Editing a nanobody against pantetheine-phosphate adenylyltransferase

This site on pantetheine-phosphate adenylyltransferase from Eubacteriales posed a mixed chemical problem. Aromatic and aliphatic side chains on its helices and strands lay among charges, hydroxyls and backbone groups, so a binder had to cover greasy surface without stranding polar atoms. All structures and binding outcomes here came from computation, and none was measured.

Target: MTKKAVITGSFNPVTSGHLFLLEQAQKLFDEVYMVILTNPEKTYKLSLEKRLSLLKDAVKPFDNVKIFAYDGFACDFCLSVGANLMLRGVRNDKDLQYELDLRRQNLEYKGIDTMILVTDEKHKNVSSTYVREHGHE

Starting nanobody: QVQLVESGGGLVQPGGRLRLSCAASGFTDEIQMVQWYRQSPGTERELVAAILLDGDSTDYGDSVKGRFTISRDNAKTTVYLEMNSLKPEDTATYYCSAGTSSGTYWGRGTQVTVSS

Computed backbone of the complex, before any changes:
Amino acid sequence: MTKKAVITGSFNPVTSGHLFLLEQAQKLFDEVYMVILTNPEKTYKLSLEKRLSLLKDAVKPFDNVKIFAYDGFACDFCLSVGANLMLRGVRNDKDLQYELDLRRQNLEYKGIDTMILVTDEKHKNVSSTYVREHGHE
Amino acid sequence: QVQLVESGGGLVQPGGRLRLSCAASGFTDEIQMVQWYRQSPGTERELVAAILLDGDSTDYGDSVKGRFTISRDNAKTTVYLEMNSLKPEDTATYYCSAGTSSGTYWGRGTQVTVSS
Repeated sequence: MTKKAVITGSFNPVTSGHLFLLEQAQKLFDEVYMVILTNPEKTYKLSLEKRLSLLKDAVKPFDNVKIFAYDGFACDFCLSVGANLMLRGVRNDKDLQYELDLRRQNLEYKGIDTMILVTDEKHKNVSSTYVREHGHE
Repeated sequence: QVQLVESGGGLVQPGGRLRLSCAASGFTDEIQMVQWYRQSPGTERELVAAILLDGDSTDYGDSVKGRFTISRDNAKTTVYLEMNSLKPEDTATYYCSAGTSSGTYWGRGTQVTVSS
């Protein structure tokens, strides 16, 4: 059975954090989708065309990555491609609370779970402090 | 120019069947996925079925699983939705959408009404 994962975002533009997620996803999954969600309620600095162009360029070193620009709910995309997990990144505690709320909503909506990874290099020292406070190893 | 045209909607009694078609033309990018959505007045659109055109994987919304079947022709220019055992709650405008690496494209919709 092919294991599939979905990385969603505005990619406005794609960042090293997104590419870190992709790198980790490819260690665990057979296919990875990078999906630009086109949310009409958000204002984007870059056009969809520019965001797609930058994303396509950024993923060139990676094999077996599929790109979509999707007008719909992320969970519906996951179900449509048979993906088991969404992958999301967080930089700090504020991002984490937002992502935990989204995870709960997605689980309730269509039963799609989320793998959350720490992706911001600015948090290397915070990560060390977090481990000392929560894991002590 | 990119165009998706739905057809096959109509009025049918409960327990009946219909086949919807979604014909695609004018695409310059490869169509990678086709979805059927439906929407009743005052509701959000609901995913009904999806097919990946690379390998023909299919998936369905819970409300239609076992009753509806999505398929395509060999040329990948027409996608079908076979709807069996229709219920009044299936009444909606049905839209097809095509997903590519450059965007999502929508048809104008076709009305399905299930009423006695």

Numbering runs sequentially along each chain, not by an antibody scheme. Every edit was made in the binder, and each candidate was compared with the best design so far.

1. Q35→N shortened a CDR1 side chain that hydrogen-bonded to target Y70 and S80 and lay against the Y70 ring. The edit was predicted to be very harmful and was dropped. No reliable pose emerged, perhaps because an amide one carbon shorter could not reach both hydroxyls.

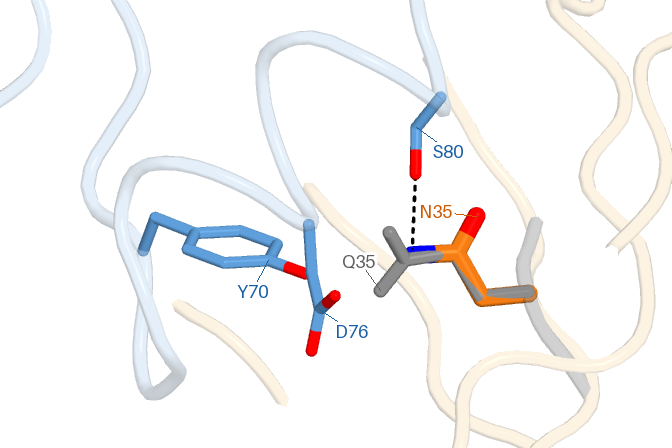
Q35→N beside target Y70, D76 and S80, with the old side chain gray, the new one orange and target residues blue. Only one of the repeated predictions is pictured each time, with dashes for its possible hydrogen bonds; the text counts only contacts that most of the models share.

2. L52→T put a small polar residue in CDR2, where leucine rested against target V81. This candidate underperformed in silico and was set aside. Threonine still touched V81, but probably offered it less nonpolar surface.

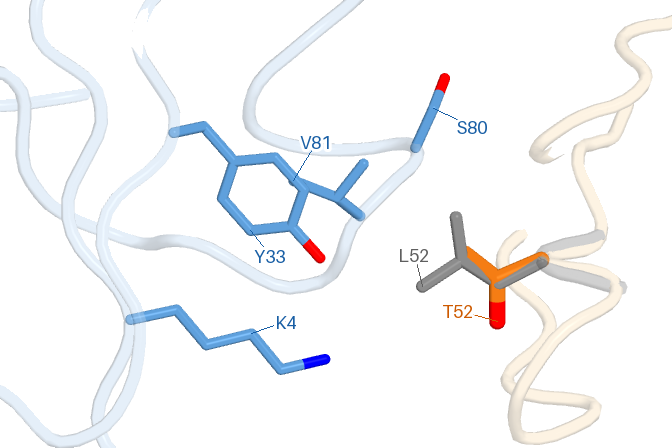
L52→T with target K4, Y33, S80 and V81.

3. L52→V replaced the same V81 contact with a shorter hydrocarbon. By the model, it was less likely to bind, so leucine stayed. Valine reached V81, but binder D54 lost its salt bridge to target K66, and binder T104 its backbone hydrogen bond to target A69. Being nonpolar was apparently not enough.

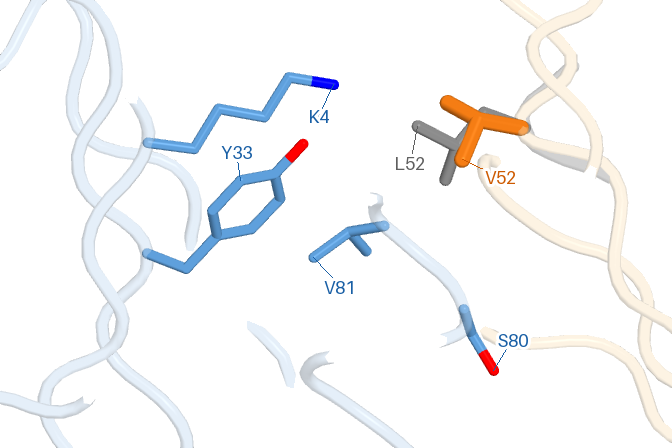
L52→V near target K4, Y33, S80 and V81.

4. Q35→R placed a long cation where glutamine bridged target Y70 and S80. It was far inferior by the score and was discarded. The model could not place the binder with confidence. Together with the asparagine result, this suggested a position needing a neutral group of glutamine's length.

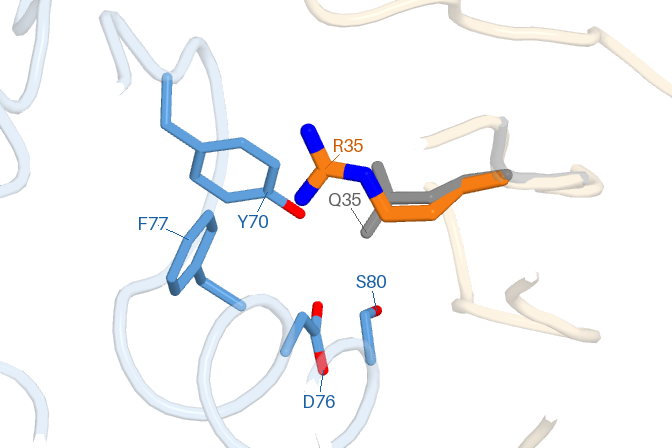
Q35→R laid onto the earlier design's pose, with target Y70, D76, F77 and S80.

5. G99→V added a side chain to a CDR3 glycine that only grazed target F68. The candidate outperformed the starting design in silico and became the best design so far. Valine lay against target Y70, plausibly filling space beside the ring. That seemed to outweigh losing binder M33's contact with F68 and the salt bridge between binder D54 and target K66.

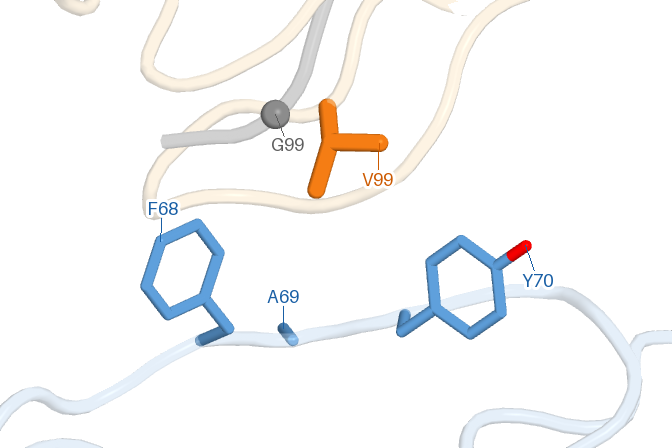
G99→V with target F68, A69 and Y70.

6. V99→Y swapped that valine, seated on target Y70, for a large aromatic residue. The model rated binding much less likely, and valine was retained. No dependable pose was found, suggesting that the space admitted a compact side chain but not a second ring.

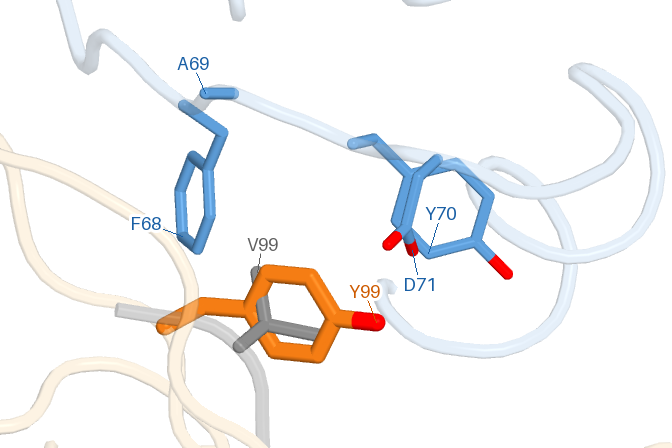
V99→Y among target F68, A69, Y70 and D71.

7. T100→S removed a methyl group from a CDR3 residue in marginal contact with target A69. The edit was predicted to be harmless but no real gain, so it was not kept. Serine brushed A69 just as lightly, implying that the methyl did little at the interface.

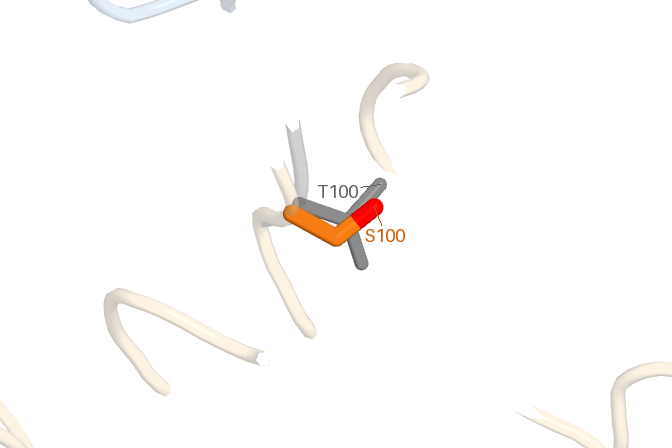
T100→S, with no target residue close enough to be drawn.

8. D59→M exchanged a CDR2 carboxylate for a flexible, nonpolar chain. The aspartate had touched target L79 and S80 and hydrogen-bonded to the backbone of G82. This candidate was superior by the score and was carried forward. Methionine kept the L79 and S80 contacts without the G82 bond, while binder S101 gained a hydrogen bond to target K56. Covering leucine with an uncharged group likely cost less desolvation, though the distant new bond may also have contributed.

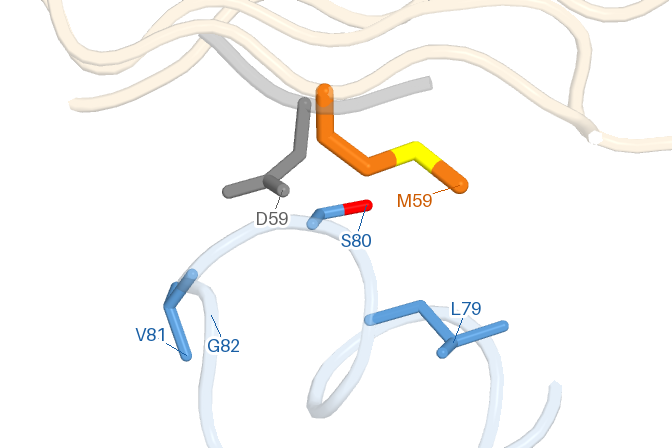
D59→M beside target L79, S80, V81 and G82.

9. M33→S cut back a CDR1 methionine that lay against target F77 and S80. It underperformed badly in silico and was rejected. There was no trustworthy pose to inspect, but a small hydroxyl-bearing residue presumably could not replace methionine's cover over the phenylalanine.

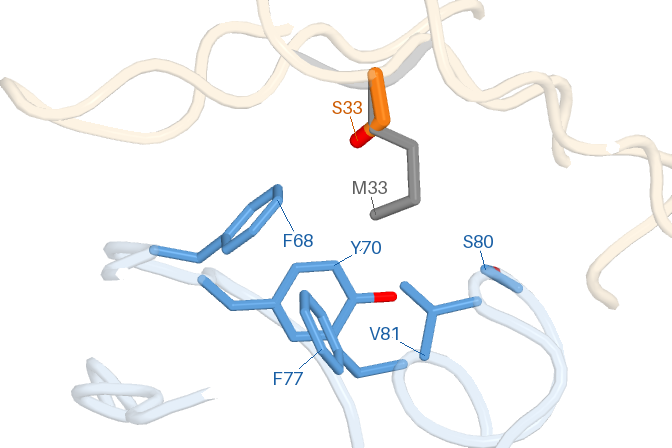
M33→S laid onto the earlier design's pose, with target F68, Y70, F77, S80 and V81.

10. S102→I enlarged a CDR3 residue that skimmed target L48, L52 and A69. By the model, binding was about equally likely, and serine stayed. Isoleucine added only a faint contact with target K56 and apparently never settled against the nearby leucines.

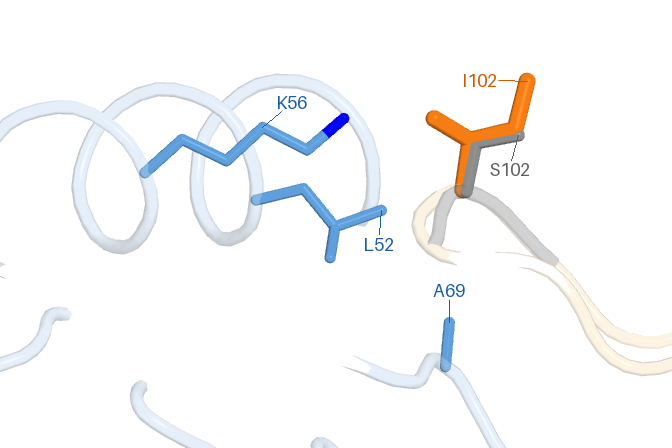
S102→I near target L52, K56 and A69.

11. T104→D introduced a charge at a well-connected CDR3 position. Threonine made a backbone-to-backbone hydrogen bond with target A69, also bonded to the backbones of A69 and D71, and touched Y70 and D71. The edit was predicted to be severely harmful and was abandoned. No credible pose resulted. Aspartate could not donate a hydrogen bond as the hydroxyl could, and may also have repelled D71.

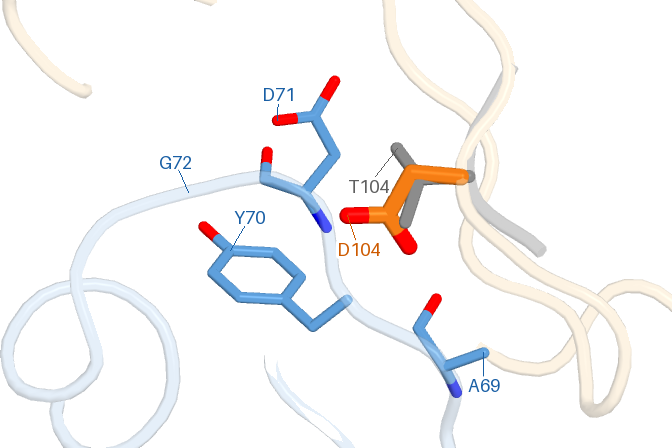
T104→D laid onto the earlier design's pose, with target A69, Y70, D71 and G72.

12. S102→G removed the side chain at the position lightly touching target L48, L52 and A69. The candidate performed about the same in silico and was not adopted. Those light contacts persisted, but binder T100 and T104 lost backbone bonds to A69, and binder S101 lost its bond to target K56. The contacts did not explain why this cost so little.

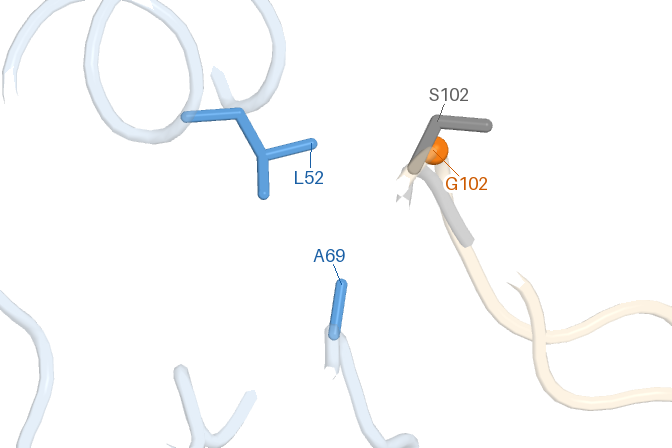
S102→G with target L52 and A69.

13. T104→A took the hydroxyl and a methyl from the threonine that held the backbone of target A69 and D71. It was inferior by the score, so threonine remained. The binder adopted a different pose, with alanine's backbone bonded to target D93 and the residue resting on V118. As with aspartate, losing the hydroxyl probably weakened an anchor for the original arrangement.

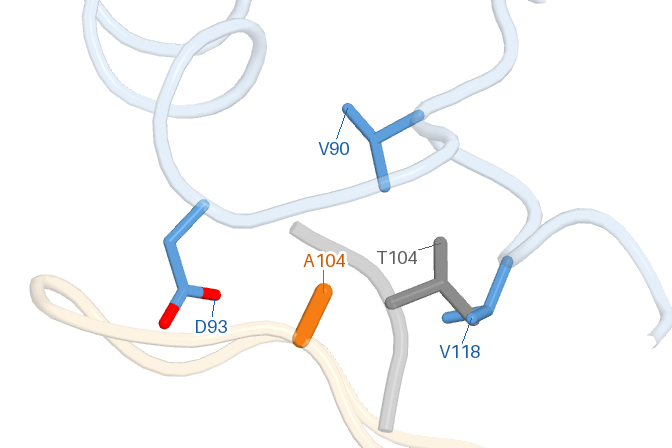
T104→A with the old binder laid onto the new pose, near target V90, D93 and V118.

14. G103→S gave a side chain to a CDR3 glycine that scarcely met target A69. The edit was predicted to be helpful, and this became the best design so far. Serine still only brushed A69, and binder T104 lost its contact with target Y70, so the contacts did not account for the gain. Reduced loop flexibility was one possibility.

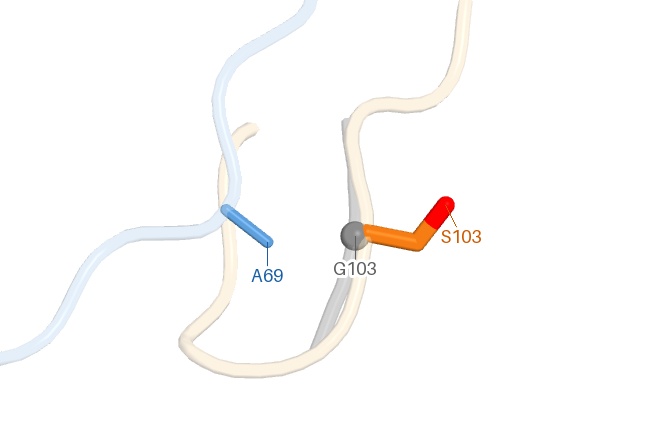
G103→S beside target A69.

15. S101→E put a carboxylate in CDR3 where serine hydrogen-bonded to target K56 and touched I67. The candidate was about level by the score and was not carried forward. Glutamate lay against both residues and formed a salt bridge with K56. The cost of desolvating the charges may have cancelled the benefit of pairing them.

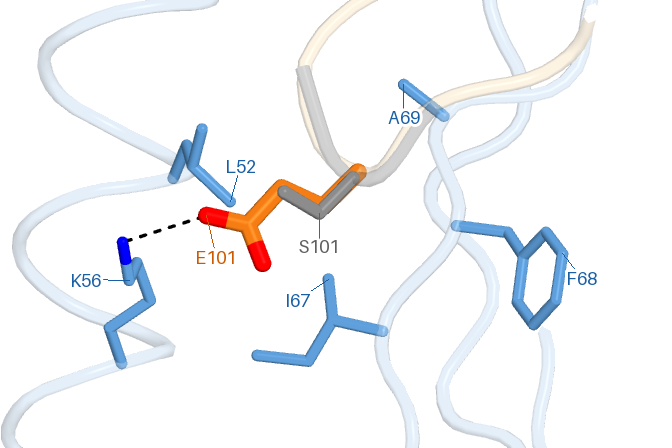
S101→E with target L52, K56, I67, F68 and A69.

16. L52→I moved the branch point of the binder leucine that rested on target V81. The model judged it far less likely to bind, and leucine was kept. Isoleucine still contacted V81, but binder Q32 lost a hydrogen bond to the backbone of target I67, and binder M33 lost contact with target Y70. Threonine, valine and isoleucine all branch at the beta carbon, so that shape may have fitted poorly here.

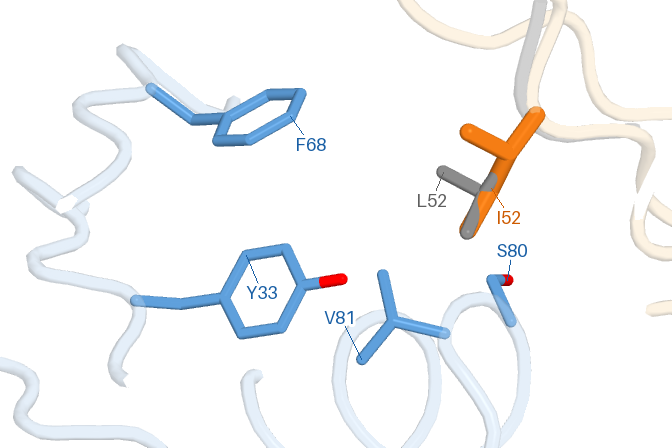
L52→I near target Y33, F68, S80 and V81.

The best design overall was candidate 14, carrying G99→V, D59→M and G103→S. It outperformed the starting nanobody by a wide margin in silico, with a confidently modelled interface.

Final sequence: QVQLVESGGGLVQPGGRLRLSCAASGFTDEIQMVQWYRQSPGTERELVAAILLDGDSTMYGDSVKGRFTISRDNAKTTVYLEMNSLKPEDTATYYCSAVTSSSTYWGRGTQVTVSS

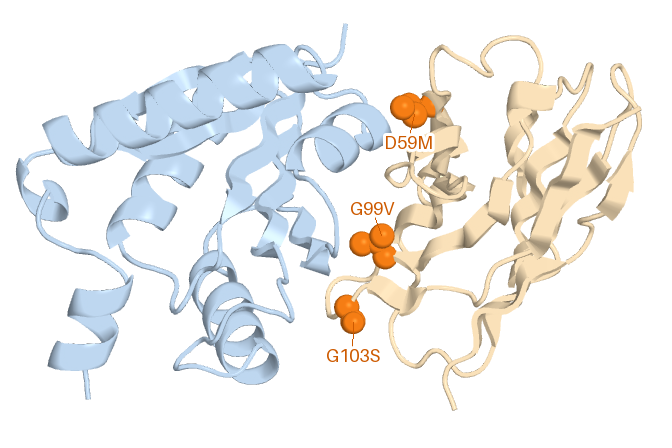
The whole final complex, with the target pale blue, the binder pale orange and side chains that differ from the start as orange spheres.

The predictions favored a binder built around target Y70, S80 and the backbone from I67 to D71. Binder position 35 wanted glutamine to bridge Y70 and S80, and position 104 wanted threonine to hold the backbone of A69 and D71. Nonpolar cover came from binder M33 over target Y70 and F77, L52 on V81, M59 on L79 and a compact V99 against F68 and Y70. Binder Y37 and W106 hydrogen-bonded to target Y70 and D71 respectively, but were never varied.

In CDR3, serine was preferred to glycine at 103, while the edits tried at 100 to 102 made little difference, even with an added salt bridge. The predictions argued against shrinking binder residues 33 or 35, arginine at 35, beta branching at 52, tyrosine at 99, and giving up the hydroxyl at 104.